Side-chain substitutions in a minibinder against dephospho-CoA kinase

The target is dephospho-CoA kinase from Chloroflexota, or possibly one domain of it: MPADNPLTIGLVGVCGAGKSELARRLRRRGYRVRHIAQEHSFSPTMYRRRQPPDILIYLHATFPTTIQRKGFRWHEREYQEQLRRLEHARRHADLVIHTDELTPEEVEAAVLEFLESEQ

The starting binder has 92 residues: SAEEELERLRYAFDIFILLAAEVAEEVDPDFPDFVFDYLRERGGDAPGFGRMYARVARPLGLEEDMEEESIARVFRAILAEILKAYREAKAQ

Modelled complex:
Amino acid sequence: MPADNPLTIGLVGVCGAGKSELARRLRRRGYRVRHIAQEHSFSPTMYRRRQPPDILIYLHATFPTTIQRKGFRWHEREYQEQLRRLEHARRHADLVIHTDELTPEEVEAAVLEFLESEQ
Amino acid sequence: SAEEELERLRYAFDIFILLAAEVAEEVDPDFPDFVFDYLRERGGDAPGFGRMYARVARPLGLEEDMEEESIARVFRAILAEILKAYREAKAQ
Repeated sequence: MPADNPLTIGLVGVCGAGKSELARRLRRRGYRVRHIAQEHSFSPTMYRRRQPPDILIYLHATFPTTIQRKGFRWHEREYQEQLRRLEHARRHADLVIHTDELTPEEVEAAVLEFLESEQ
Repeated sequence: SAEEELERLRYAFDIFILLAAEVAEEVDPDFPDFVFDYLRERGGDAPGFGRMYARVARPLGLEEDMEEESIARVFRAILAEILKAYREAKAQ
């Protein structure tokens, strides 16, 4: 990654989709990464308010996967509500990653490949 | 009206979310998830959040102040409480 003008990467997705781990990994590589809690917002476009990210990445996980990752601490209705709150961001994401079958390393690799193609 | 009050609360909560993200930039990427788990444990609905807001805002004299900067000041105080809890949890 050319370091002179680092992009700001915004991460959105349901609880359990891996936003924190991906943010940690990308920050270690020198990227500016914002963990944006759009899934908790009542405004569909909150993620781009104030200082919108240059690149928006949407991480998706199915409900069964969130249960496996988070344990049995939430209901499907809460999951569906988060999907509803994320609908606008998903439609406008530059990259959507379905994480169910991917390791954190594979998710990171997919992002890095995408960022390289945007050069 | 009650509808206008609910809409105001919803917009105020988005300010809270954005401020939590700012704090996470100074702390680490796990902080936002901790914030929402913290709120969930304490009645993660609008009335519960409203009671927490009032508890913090009242001593500051800001409970009825709807200026965005005043609301942000209350929220930063709430986030400071949550951050203290986060750091205590991480120390264990």

The site combines nonpolar surface around target A37, H40, F42 and M46 with several arginines, including R24, R34, R49 and R50. The binder meets it mainly through its first two helices and the loop between them. All structures here are computed rather than measured, so every effect on binding is a prediction. Each step alters the best design so far, called the reference, and is compared with it.

In step 1, the L18M+D30L variant, modelled with the target, appears to be a much weaker binder. In the reference, binder L18 in helix 1 lies against target M46, R49 and R50, while D30 in helix 2 forms a salt bridge with target R24. Methionine is more flexible than leucine, and leucine cannot replace an acid's charge. Either change could be costly, but the variant cannot be placed reliably on the target.

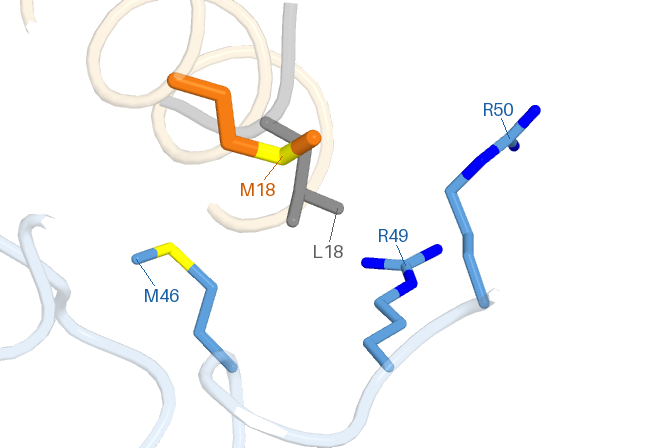
L18M, with the old side chain in gray, the new one in orange, and target M46, R49 and R50 in blue. The close-ups each come from a single predicted structure, whose polar contacts are dashed; a bond that most other predictions lack is treated as absent in the text.

Step 2 makes D14A+L18V, and the predicted hold on the target is far looser. Binder D14 in helix 1 hydrogen bonds to target S41 and touches M46. Alanine cannot make that bond, and valine has less reach than leucine. No dependable binding position emerges, plausibly because adjacent turns of the helix are trimmed together.

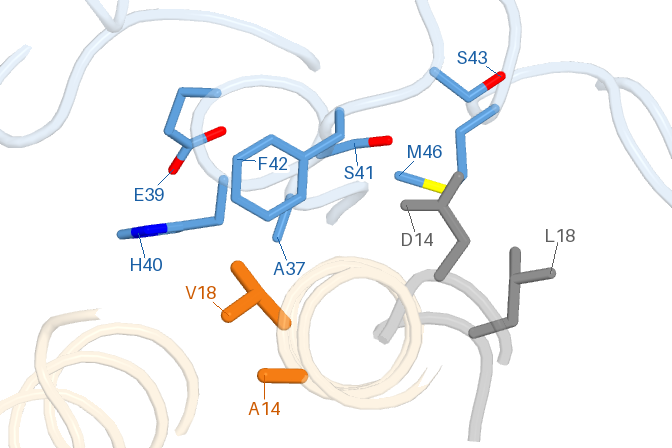
D14A+L18V laid onto the reference pose, near target H40, S41, F42 and M46.

Once P32L+E68W is made in step 3, the binder is expected to grip more loosely than the reference. Leucine in helix 2 keeps the proline's contact with target H35. Tryptophan in helix 4 rests against target R50 but gives up the glutamate's salt bridge to it. Binder L18 also loses touch with R50, and the backbone of binder P29 loses its hydrogen bond to H35, suggesting a disturbance beyond the substituted positions.

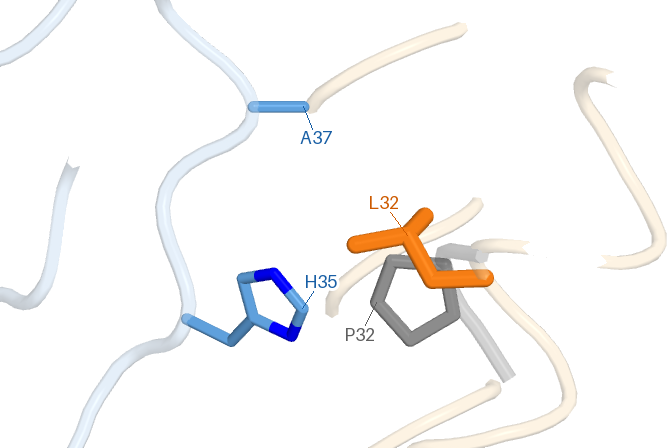
P32L beside target H35 and A37.

In the E25Q+F36Q variant of step 4, the computed association is much weaker than in the reference. Binder E25 in helix 1 had paired with target R34, and F36 in helix 2 had covered target A37 and H40. Glutamine offers neither the charge nor the aromatic face. The variant's placement is uncertain, and the two losses cannot be separated.

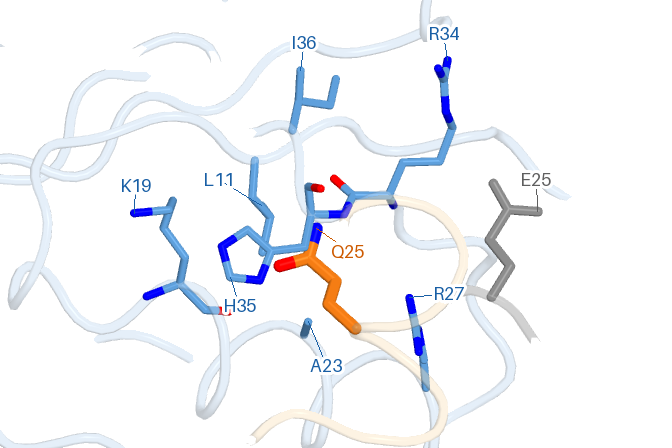
E25Q laid onto the reference pose, near target R27, R34 and H35.

With R10K+A21E, in step 5, the complex is predicted to form far more readily. Lysine touches target F42 as arginine did. Further along helix 1, A21 only grazed target H35, whereas glutamate lies along target R34 and forms salt bridges with R34 and R50. This pairing is the likelier source of the gain, although it is not tested alone, and it comes despite losses that include binder E68's bridge to R50. The variant becomes the reference.

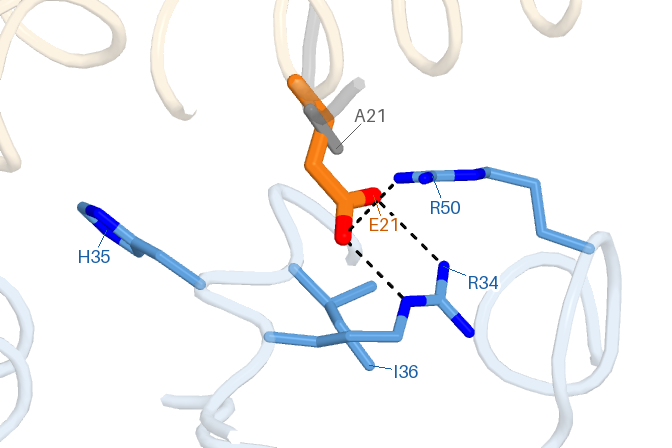
A21E among target R34, H35, I36 and R50.

Predicted binding strength for D14H+I17Y, step 6, is far lower than for the new reference. There, binder D14 hydrogen bonds to target S41 and S43, and I17, a helical turn away, fits among target A37, H40, S41 and M46. Both replacements bring rings that may be too bulky for this space, though the model gives no trustworthy arrangement to confirm it.

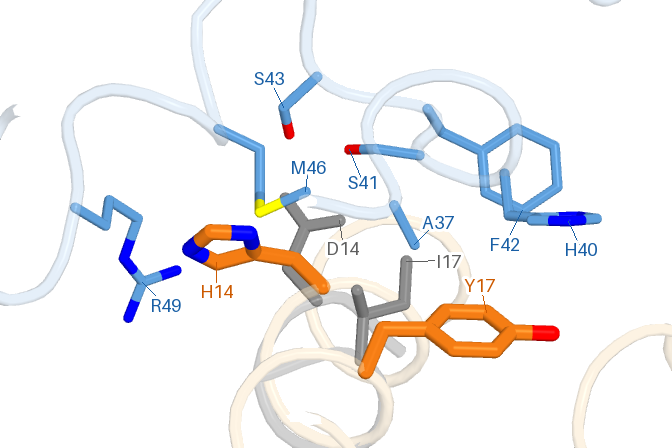
D14H+I17Y laid onto the reference pose, near target A37, H40, S41, S43 and M46.

The P29Y+D30L variant of step 7, as modelled, binds about as well as the reference, which is retained. Tyrosine in the loop keeps the proline's contacts with target S20 and R24 but loses the backbone hydrogen bond to H35. Leucine gives up the salt bridge to R24. New links, from binder D14 to target R49 and from binder D33 to target S20, may compensate. Since D30L is tolerated here, L18M becomes the stronger suspect in step 1.

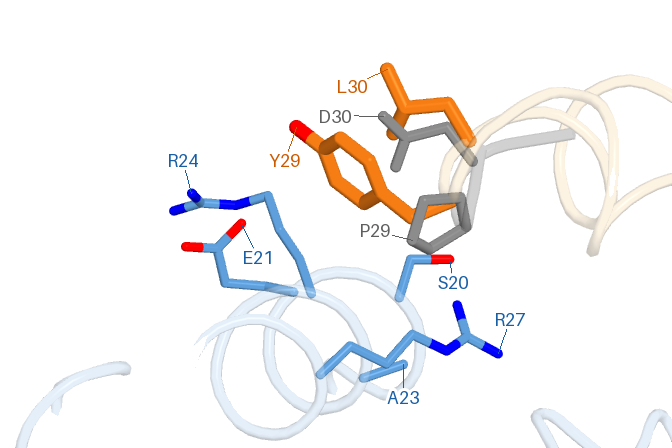
P29Y+D30L beside target S20, R24 and R27.

Step 8 makes E21D+F36D, and the computed hold is far looser. Aspartate 21 keeps the charge but is one carbon shorter, and it meets target I36 and the backbone of A37 instead of bridging R34 and R50. Aspartate 36 hydrogen bonds to target H40 but brings its charge close to target E39. Lost reach and charge repulsion probably both contribute.

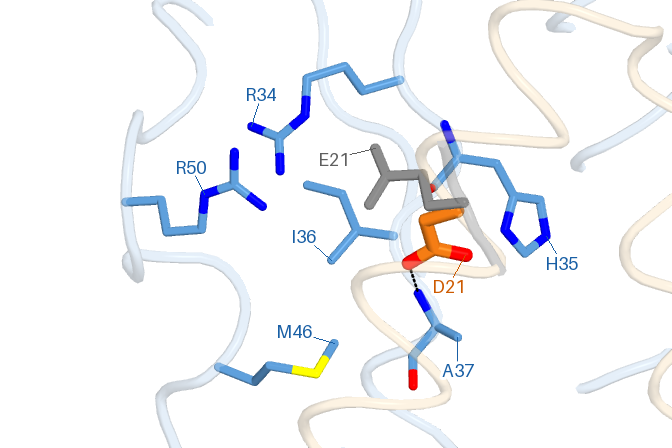
E21D with target R34, I36, A37 and R50.

Once D30R+D33T is made in step 9, the binder is expected to grip much more loosely. In the reference, these helix 2 aspartates pair with target R24 and K70, respectively. Arginine would face a like charge, and threonine cannot form a salt bridge. An electrostatic penalty is a reasonable inference, but the variant has no well-defined position on the target.

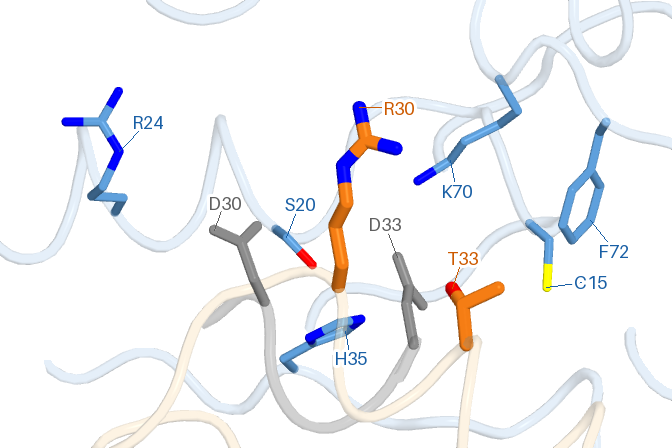
D30R+D33T near target S20, R24 and K70.

In the L18G+E25D variant of step 10, the predicted association is much weaker than in the reference. Glycine removes the side chain that met target M46, R49 and R50, and it tends to destabilize helices. Aspartate shortens binder E25, which now pairs with R50. Both could loosen helix 1, although the modelled complex is too uncertain to show how.

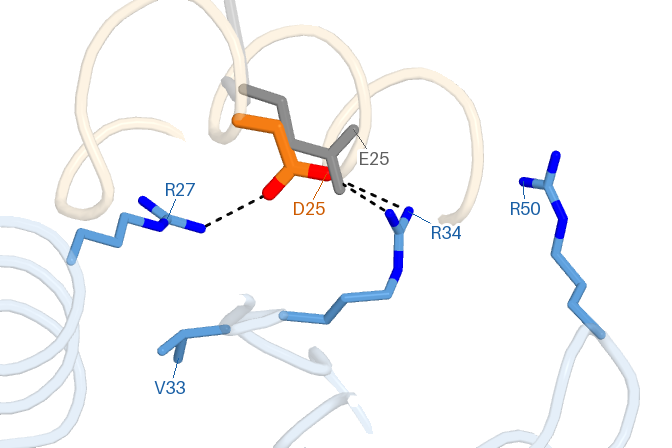
E25D with target R27, V33, R34 and R50.

With F36H+R40K, in step 11, the complex is predicted to form far less readily. Binder R40 in helix 2 had paired with target E78 while hydrogen bonding to the backbone of target R73. Lysine keeps the charge but lacks arginine's broad bonding group, and histidine is smaller and more polar than phenylalanine. No reliable geometry is available to tell which difference matters.

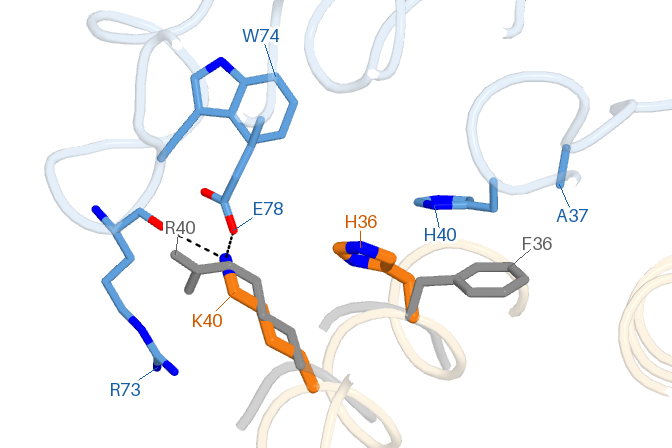
F36H+R40K near target A37, H40, R73 and E78.

Computed binding strength for E21Q+P29D, step 12, is far lower than for the reference. Glutamine has glutamate's length without its charge, and it trades the salt bridges with target R34 and R50 for a hydrogen bond to the backbone of A37. Aspartate 29 gains a bridge to target R27, while binder I17, L18 and P32 lose some packing. Together with step 8, this suggests that position 21 needs both charge and reach.

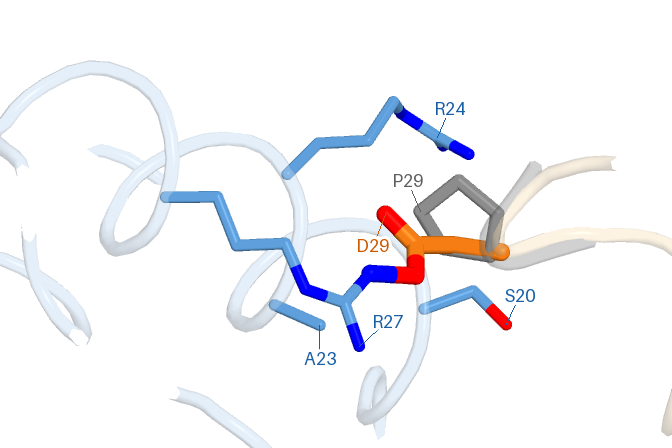
P29D beside target S20, A23, R24 and R27.

The K10L+Y11E variant of step 13, modelled in the complex, seems little different as a binder and is not carried forward. Leucine only brushes target F42, and glutamate loses the tyrosine's contact with target R49, while binder D33 gains a hydrogen bond to target S20. These early positions in helix 1 appear to contribute little.

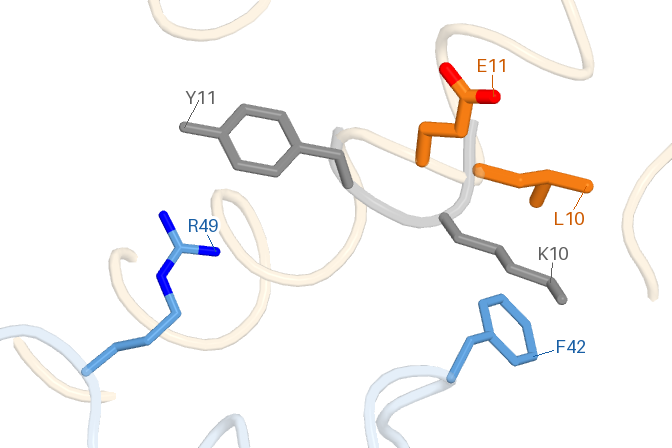
K10L+Y11E with target F42 and R49.

Step 14 makes Y11Q+F36T, and the predicted hold is far looser. Glutamine loses contact with target R49, and the small threonine leaves target A37 and scarcely reaches H40. Binder F13 also parts from target F42. Because position 11 gave up the same contact without evident cost in step 13, removal of the F36 ring is the more probable cause.

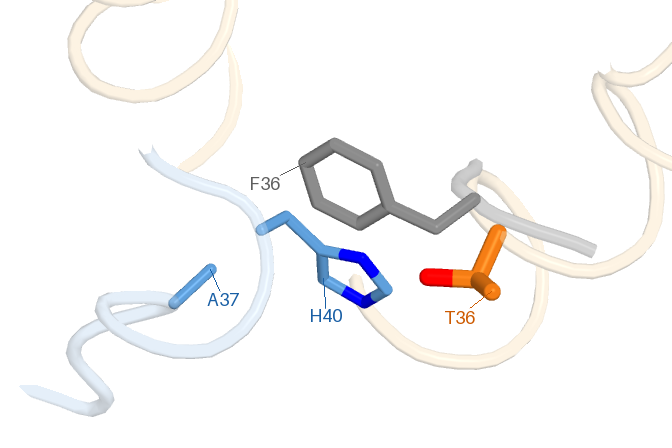
F36T beside target A37 and H40.

Once D14Q+F36N is made in step 15, the binder is expected to grip much more loosely. Glutamine lengthens and neutralizes the side chain that bonded to target S41 and S43, and asparagine puts a small amide where a ring covered target A37 and H40. Either could spoil the fit, and the model settles on no convincing complex.

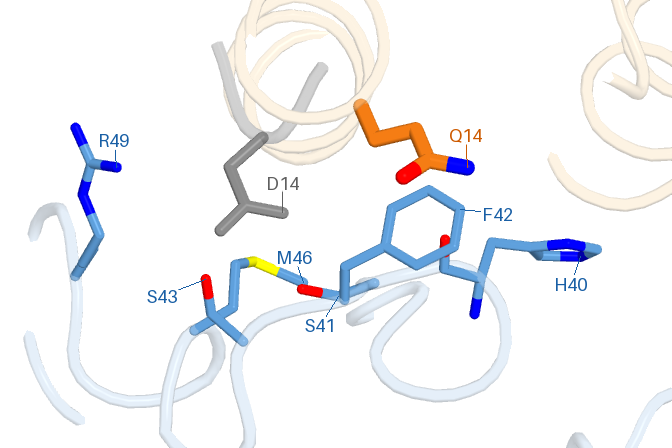
D14Q near target S41, S43, M46 and R49.

In the L19V+A46L variant of step 16, the computed association is stronger than in the reference. Position 19 in helix 1 makes no lasting target contact before or after. In helix 3, leucine reaches target F42, which alanine did not, plausibly burying more nonpolar surface. Nearby contacts shift: binder F13 gains target H40, while I17 loses target A37. Both substitutions enter the reference, their separate effects unresolved.

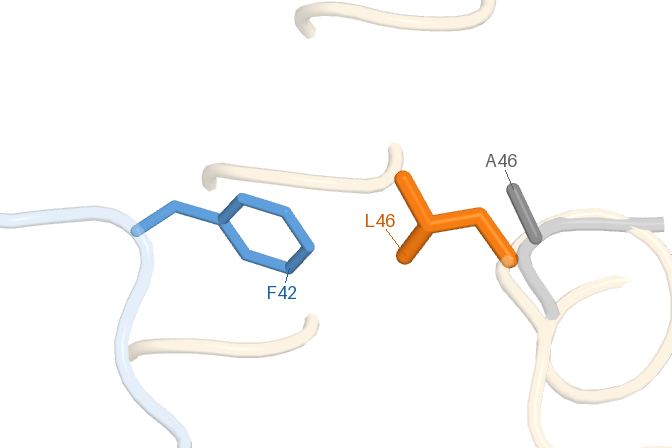
A46L beside target F42.

With D30Y+F75A, in step 17, the complex is predicted to form more readily. Tyrosine abandons the salt bridge to target R24, lies against target S20 and E21, and hydrogen bonds to the latter. Position 75 in helix 4 stays out of steady contact, so any effect there is probably indirect. Binder D45 also gains a hydrogen bond to target H40, and binder E68 a bridge to target R49. Neither substitution is tested alone, and both are kept.

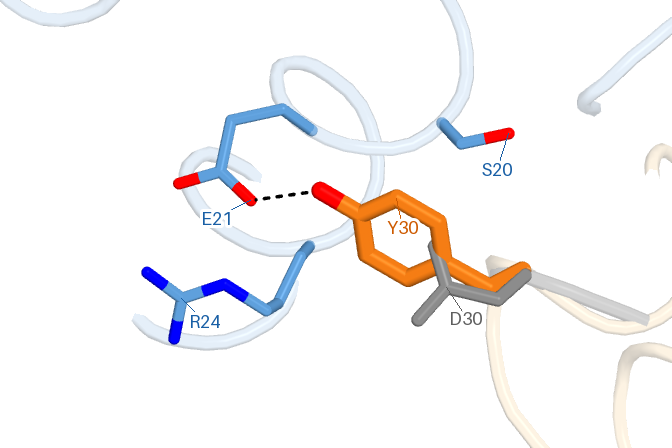
D30Y with target S20, E21 and R24.

The best design overall carries R10K+L19V+A21E+D30Y+A46L+F75A. Its interface is modelled with confidence, and it is predicted to bind far more strongly than the starting binder: SAEEELERLKYAFDIFILVAEEVAEEVDPYFPDFVFDYLRERGGDLPGFGRMYARVARPLGLEEDMEEESIARVARAILAEILKAYREAKAQ

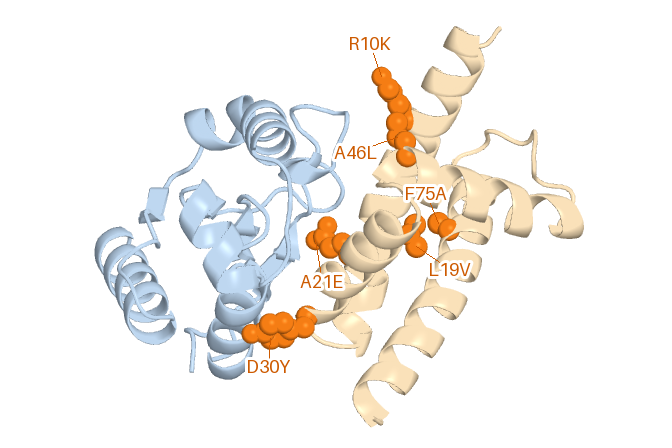
The final complex, with the target in pale blue, the binder in pale orange, and side chains that differ from the start as orange spheres.

For this target, the predictions favor close nonpolar packing flanked by well-placed charges. Binder F13, I17, L18 and F36 cover the surface around target A37, H40, F42 and M46, and leucine at 46 extends that cover. Aspartate at binder position 14 suits the target's S41 loop, glutamates at 21, 22 and 25 meet the basic patch formed by target R34 and R50, and arginine at 40 pairs with target E78. Binder positions 10 and 11 appear permissive, and position 30 can exchange its acid for tyrosine. Although paired substitutions leave individual effects uncertain, the predictions argue against shortening or neutralizing binder E21 and E25, reshaping D14, I17 or L18, facing target R24 with a positive charge, and replacing F36 with a smaller, polar side chain.